# Side-chain swaps in a nanobody against a DUF739 family protein

The starting design is a 123-residue nanobody (VHH) that sits against a DUF739 family protein using its CDR loops and part of its framework. All structures and binding outcomes described here are computational predictions, and none has been measured.

Target sequence: MTNTVRLNERIKKFGLKKGWIADRLHLSSYGFRRKLWNKSQFKAGEIKMLCELLGIVSLEEISGIFFNDDVDEKTT

Starting design: EVQLLESGGGEVQPGGSLRLSCAASGFTNNYAFESWYRQAPGKQREWVSVIFGSGRTHYAESVKGRFTISRDNAKNTLYLQMSSLRAEDTAVYYCVRLEIIDVGGRVVMRNYWGQGTLVTVKP

Co-folded model of the target and the binder:
Amino acid sequence: MTNTVRLNERIKKFGLKKGWIADRLHLSSYGFRRKLWNKSQFKAGEIKMLCELLGIVSLEEISGIFFNDDVDEKTT
Amino acid sequence: EVQLLESGGGEVQPGGSLRLSCAASGFTNNYAFESWYRQAPGKQREWVSVIFGSGRTHYAESVKGRFTISRDNAKNTLYLQMSSLRAEDTAVYYCVRLEIIDVGGRVVMRNYWGQGTLVTVKP
Repeated sequence: MTNTVRLNERIKKFGLKKGWIADRLHLSSYGFRRKLWNKSQFKAGEIKMLCELLGIVSLEEISGIFFNDDVDEKTT
Repeated sequence: EVQLLESGGGEVQPGGSLRLSCAASGFTNNYAFESWYRQAPGKQREWVSVIFGSGRTHYAESVKGRFTISRDNAKNTLYLQMSSLRAEDTAVYYCVRLEIIDVGGRVVMRNYWGQGTLVTVKP
């Protein structure tokens, strides 16, 4: 699951527009927002592109933003 | 069997150059990120540079303009060309391969580390 708060904060820090990011991922703005809010899941290629665009390069950052299973593990 | 084998470390004078290599075997994933990390004595391990499967690269601010990451896909080998070396670049350098895979509608992350190669820049 994606940590929506951390990802949004990173987008704001980099000053990128969500519409522009969506275009780079080959998604509509709506499609991107659905994934951002965990209504749909990012694919591996989309995560890789986000890491490239937003400078998410450390293992802790990647894991904490895109592989945040703590929410699912705690609810189950 | 998956293996990462670093080489090219050694002793060098300030301002000198070294080229680190990391030969990878047993990897079949097309979505790997390949990175260099380093750990100086008494300090935490730090990220140095990354190259993505697309060929795009990123660098830590402390090494921009001095280090160049590259990859030879035919040899499955990652490189770090280091120039204008400084005493603060003294560290054990590790190559890391990160795989991100789509599996059954889920995304899984896997990471692999080499054993490291020592770079010493004389004071």

Residues are numbered sequentially along each chain, not by an antibody scheme.

The binder's Trp47, Val50, Phe52 and His58 gather around target Val57, while its Ser54 and Arg56 make polar contacts with target Glu52. Binder Leu98, Asn111 and Trp113 surround target Leu59, whose backbone forms a hydrogen bond with binder Tyr37. In CDR1, Phe33 rests on target Ile62. The CDR3 residues Ile100, Asp102, Val107 and Met109 cover a target surface that includes Ala44, Ile47 and Phe67.

Each trial makes one swap in the running best, initially the starting design.

## Trial 1: L98F

Of the two, the running best and the L98F variant, the better predicted binder is the running best. In CDR3, phenylalanine touches target Leu59 just as leucine does, but binder Asn111 and Trp113 both lose contact with that residue. The larger ring probably crowds its neighbours, so Leu98 stays.

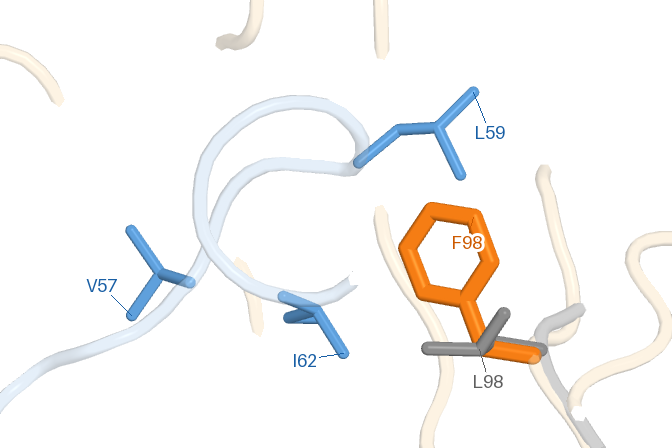
L98F, with the old side chain in gray, the new one in orange, and target Val57, Leu59 and Ile62 in blue. In every panel, a dashed line is a polar contact in that particular model; the text goes by what most predictions agree on, which may be fewer bonds.

## Trial 2: D102V

D102V is predicted to leave the binder holding the target less tightly. Asp102 in CDR3 lies against target Lys43 and Ala44 and hydrogen-bonds to the Ala44 backbone. Valine has no polar side-chain group and makes no lasting contact. Nonpolar contacts gained elsewhere apparently do not compensate, and Asp102 stays.

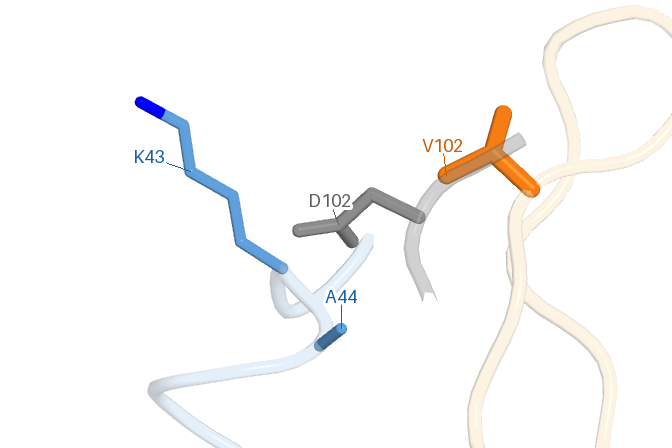
D102V beside target Lys43 and Ala44.

## Trial 3: G53S

The G53S variant is expected to bind about as well as the running best. Neither glycine nor serine at this CDR2 position keeps in contact with the target, so the added hydroxyl has no partner there. The swap is not kept.

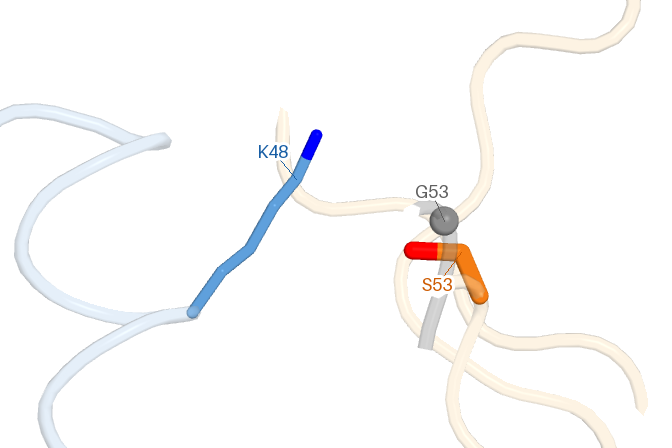
G53S with target Lys48.

## Trial 4: Y31W

With Y31W, the binder's modelled grip is about the same. Tyr31 in CDR1 only grazes target Lys48, and tryptophan finds no stable contact. A larger aromatic ring seems to offer nothing here, and the running best is unchanged.

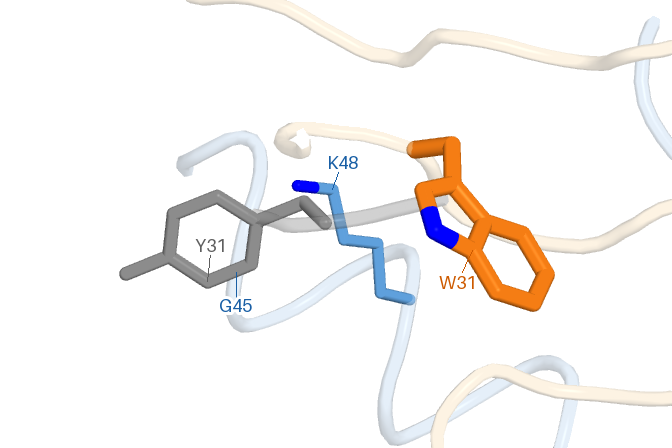
Y31W with target Gly45 and Lys48.

## Trial 5: S54T

In predicted binding, S54T against the running best is a tie. Threonine preserves the hydrogen bond from this CDR2 position to target Glu52, as a shared hydroxyl would suggest. It also leans on that residue, and binder Ile100 reaches target Ile47, but neither addition brings a clear benefit. Ser54 stays.

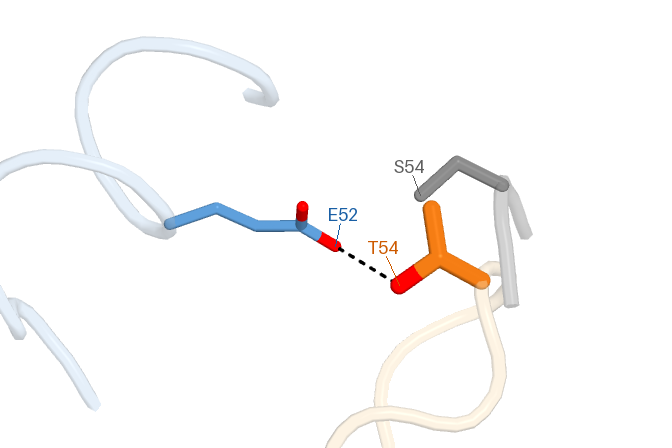
S54T beside target Glu52.

## Trial 6: D102W

Between the running best and the D102W variant, the running best is predicted to be the better binder by far. Tryptophan gives up aspartate's contacts with target Lys43 and Ala44, including the backbone hydrogen bond, and merely brushes target Gln41. As with valine, binder Val107 loses target Ile47. Both swaps remove a small charged group, and tryptophan's bulk may explain the larger penalty. It is discarded.

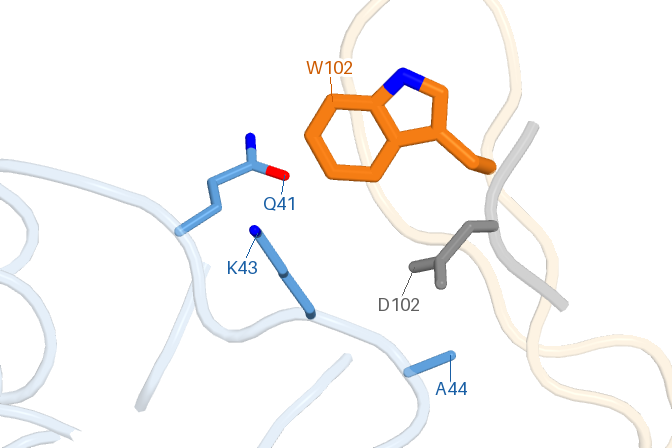
D102W with target Gln41, Lys43 and Ala44.

## Trial 7: F52Y

F52Y is predicted to leave binding just as tight. Both rings at this CDR2 position lie against target Cys51 and Glu52. Tyrosine gains a hydrogen bond to the backbone of target Ile56 but loses the contact with target Val57. The exchange appears to balance, even with some added packing elsewhere, and Phe52 stays.

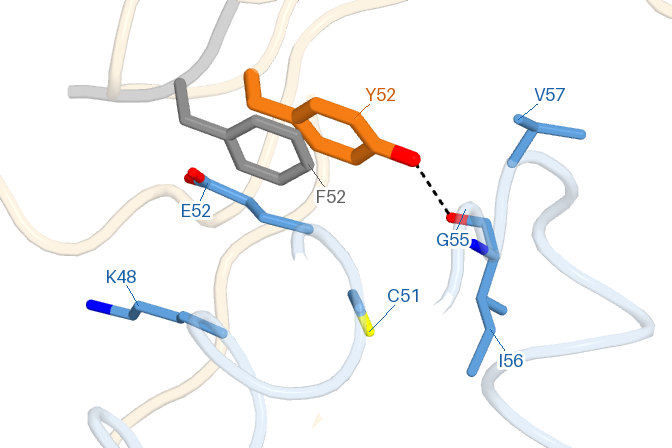
F52Y among target Cys51, Glu52, Ile56 and Val57.

## Trial 8: H58N

The H58N variant is computed to bind about as avidly as the running best. His58 in CDR2 touches target Val57, whereas the smaller asparagine has no consistent partner. Other binder residues still cover that valine, which may make the histidine dispensable. The swap is not carried forward.

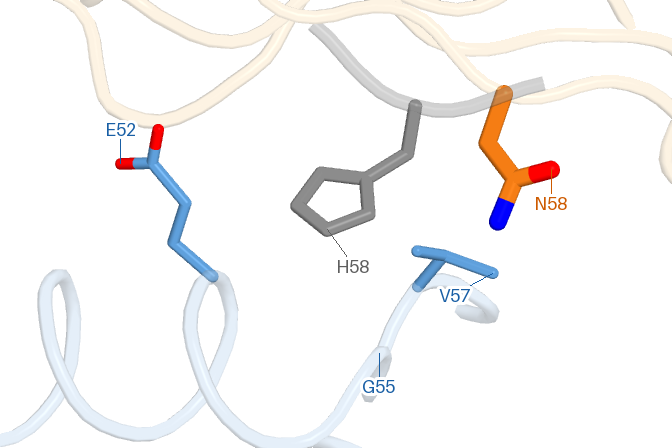
H58N with target Glu52, Gly55 and Val57.

## Trial 9: R56L

With R56L, the binder is predicted to grip the target about the same. Arg56 in CDR2 lies along target Glu52 and forms a salt bridge with it, while leucine hardly reaches it. This bridge seems to contribute little, perhaps because water competes for both charges. Arg56 remains.

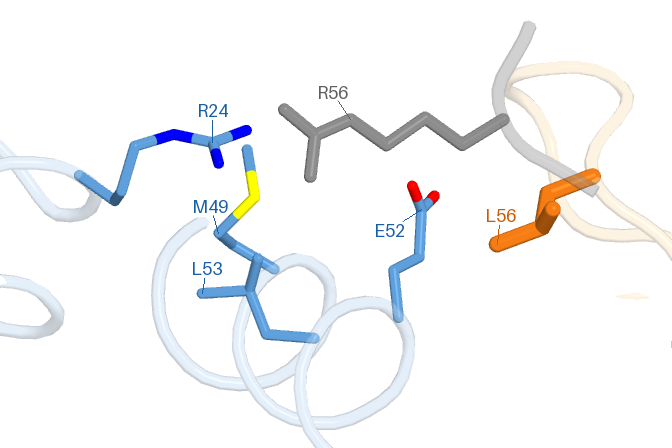
R56L with target Arg24, Met49, Glu52 and Leu53.

## Trial 10: V96D

V96D and the running best come out level in computed binding. Val96, at the base of CDR3, only skims target Leu59, and aspartate makes no persistent contact. Nearby packing shifts: binder Met109 trades target Ile62 for Leu59, binder Leu98 picks up Ile62, and binder Trp113 leaves Leu59. These changes may offset one another, and the swap is set aside.

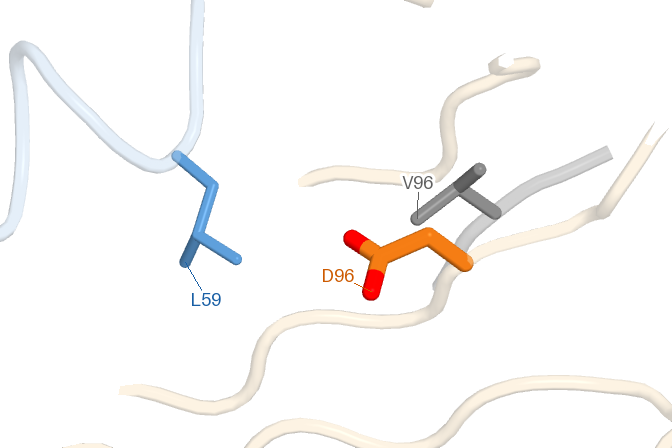
V96D near target Leu59.

## Trial 11: R56W

Of the running best and the R56W variant, neither is predicted to be the better binder. Tryptophan loses the salt bridge but lies against target Glu52 and Val57. Since charged, aliphatic and aromatic side chains all fare alike, binder position 56 appears tolerant. Arginine stays.

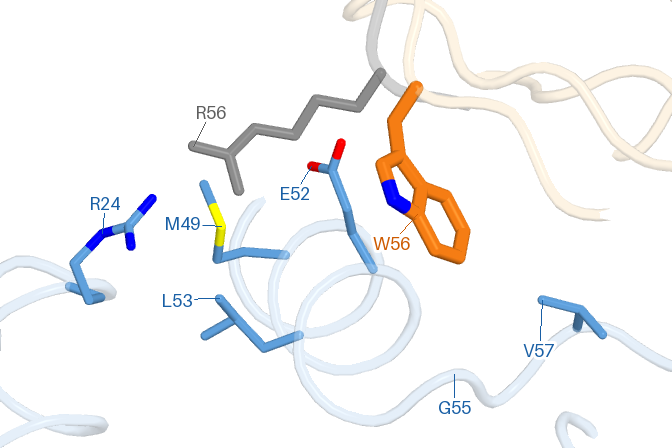
R56W with target residues including Met49, Glu52 and Val57.

## Trial 12: N111M

N111M is expected to leave the binder attached just as tightly. Methionine keeps this CDR3 position against target Leu59 and also touches target Glu73, while its backbone hydrogen-bonds to the backbones of target Asp72 and Lys74. Binder Arg110 gains target Asp72, but binder Trp113 loses Leu59. The contacts do not explain why the broader interface brings no gain, and the swap is not kept.

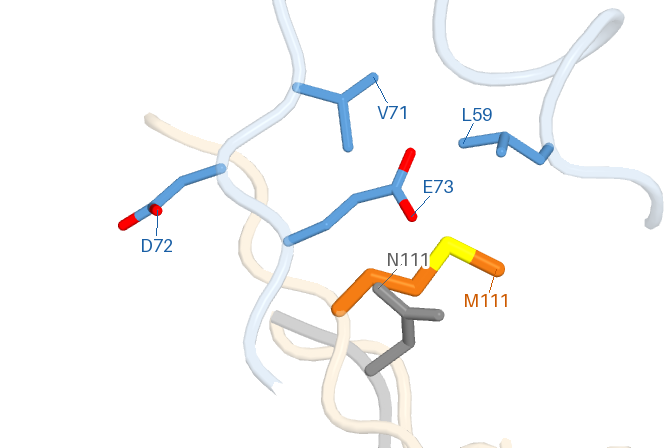
N111M with target Leu59, Val71, Asp72 and Glu73.

## Trial 13: V107W

The V107W variant is predicted to bind about as well as the running best. Val107 in CDR3 touches target Ala44, Ile47 and Phe67, whereas tryptophan lies on target Lys43 and Ala44. Binder Asp102 loses its hold on Ala44, hydrogen bond included, while binder Val96, Leu98 and Ile100 gain nonpolar contacts. Losing that bond is therefore unlikely to be the whole reason for the penalties at position 102. Val107 stays.

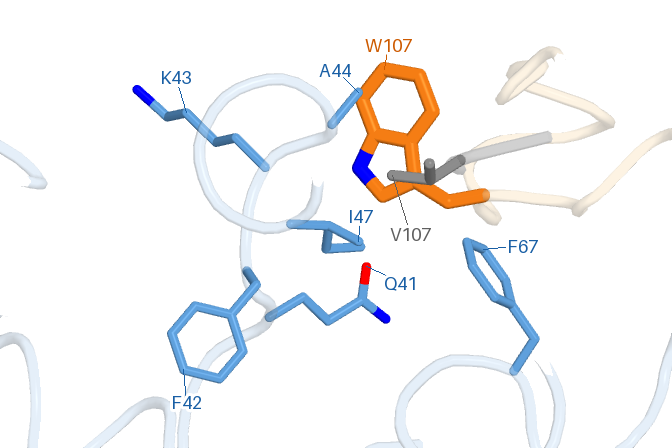
V107W among target Lys43, Ala44, Ile47 and Phe67.

## Trial 14: F33I

With F33I, the binder is modelled to grip the target better. Phe33 in CDR1 rests on target Ile62. Isoleucine gives up that contact and only lightly touches target Lys48, while binder Leu98 takes over at Ile62. The smaller side chain may let the surfaces settle together, although the same Leu98 contact also appears in variants that do not improve. F33I is carried forward.

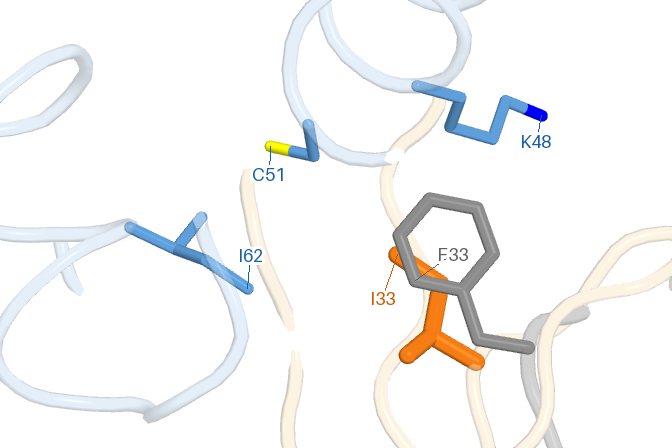
F33I with target Lys48, Cys51 and Ile62.

## Trial 15: N111A

For N111A against the running best, the advantage in predicted binding goes to the variant. In the design carrying F33I, binder Asn111 already makes backbone hydrogen bonds with target Asp72 and Lys74 and touches target Leu59 and Glu73. Alanine keeps all but the Leu59 contact, and binder Leu98 loses target Ile62.

No new contact explains the gain. Backbone pairing needs no polar side chain, so a methyl group may simply fit more easily than asparagine or methionine. N111A joins F33I in the running best.

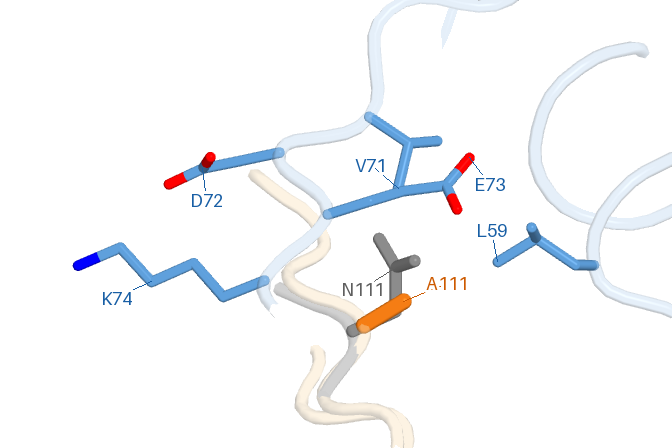
N111A with target Leu59, Asp72, Glu73 and Lys74.

## Trial 16: A111Y

Of the running best and the A111Y variant, the better computed binder is the running best. Tyrosine reaches target Leu59 but loses the backbone pairing and the contact with target Glu73. The salt bridge from binder Arg45 to Glu73 also disappears, as does the contact of binder Tyr112 with target Thr76. Flexible methionine allowed the pairing, so the rigid ring probably displaces the target strand. Ala111 stays.

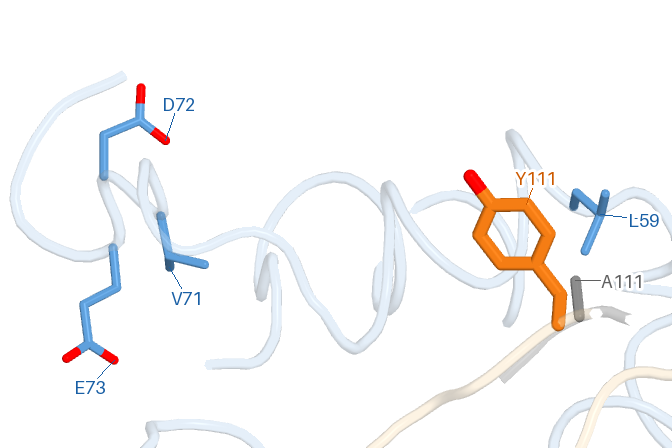
A111Y with target Leu59, Val71, Asp72 and Glu73.

## Trial 17: Y31D

Y31D is predicted to leave the binder holding the target more tightly. Where tyrosine only grazes target Lys48, aspartate forms a salt bridge with it from CDR1. The gain comes even though binder Leu98 loses target Leu59 and binder Val107 loses target Lys43. Tryptophan made no difference here, which suggests that complementary charge matters more than ring area. Y31D is kept.

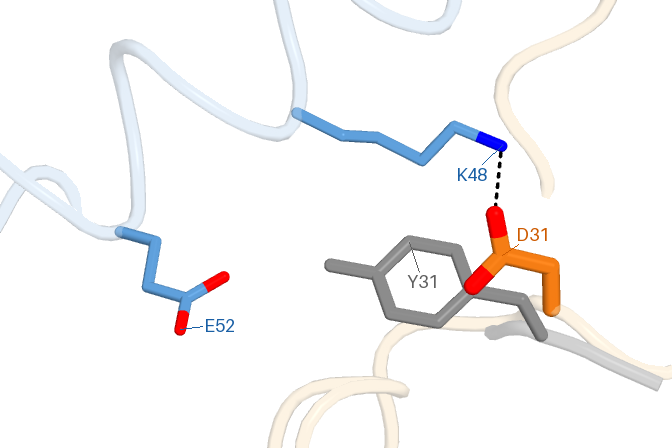
Y31D with target Lys48 and Glu52.

## The design with Y31D+F33I+N111A

The best design overall carries Y31D+F33I+N111A. Its predicted binding is far better than that of the starting design, and its interface is modelled with confidence.

Final design: EVQLLESGGGEVQPGGSLRLSCAASGFTNNDAIESWYRQAPGKQREWVSVIFGSGRTHYAESVKGRFTISRDNAKNTLYLQMSSLRAEDTAVYYCVRLEIIDVGGRVVMRAYWGQGTLVTVKP

Binder Asp31 and Ile33 both meet target Lys48, while CDR2 still covers target Glu52 and Val57. Binder Ala111 and Trp113 pair backbone to backbone with the target segment from Asp72 to Thr76, and the framework residues Leu4 and Gln115 add hydrogen bonds to target Thr76.

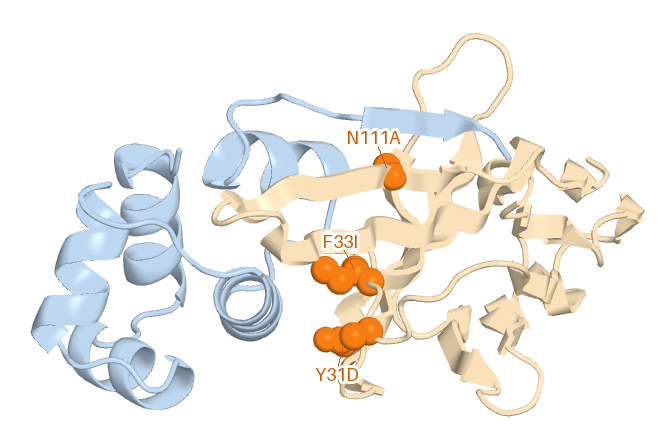
The whole final complex, with the target in pale blue, the binder in pale orange and the side chains of Y31D+F33I+N111A as orange spheres.

## What this target wants from a binder

The predictions favor nonpolar cover for the target's hydrophobic residues. Binder Trp47, Val50 and Phe52 provide it at target Val57, and binder Ile100, Val107 and Met109 provide it across target Ala44, Ile47, Ile62 and Phe67. Hydrogen bonds from binder Tyr37 to the target Leu59 backbone and from a hydroxyl at binder position 54 to target Glu52 accompany this packing, although no trial tests their removal.

The clearest preferences on the binder are for compact side chains: aspartate at 31 opposite target Lys48, isoleucine over phenylalanine at 33, aspartate at 102 beside target Ala44, and alanine at 111 where the backbones pair.

The predictions argue against the aromatic swaps tried at binder positions 98, 102 and 111, above all tryptophan at 102, where even valine is unfavorable. Binder positions 52, 53, 54, 56, 58, 96 and 107 tolerate the swaps tried without benefiting from them, so an added contact alone is no assurance of better predicted binding.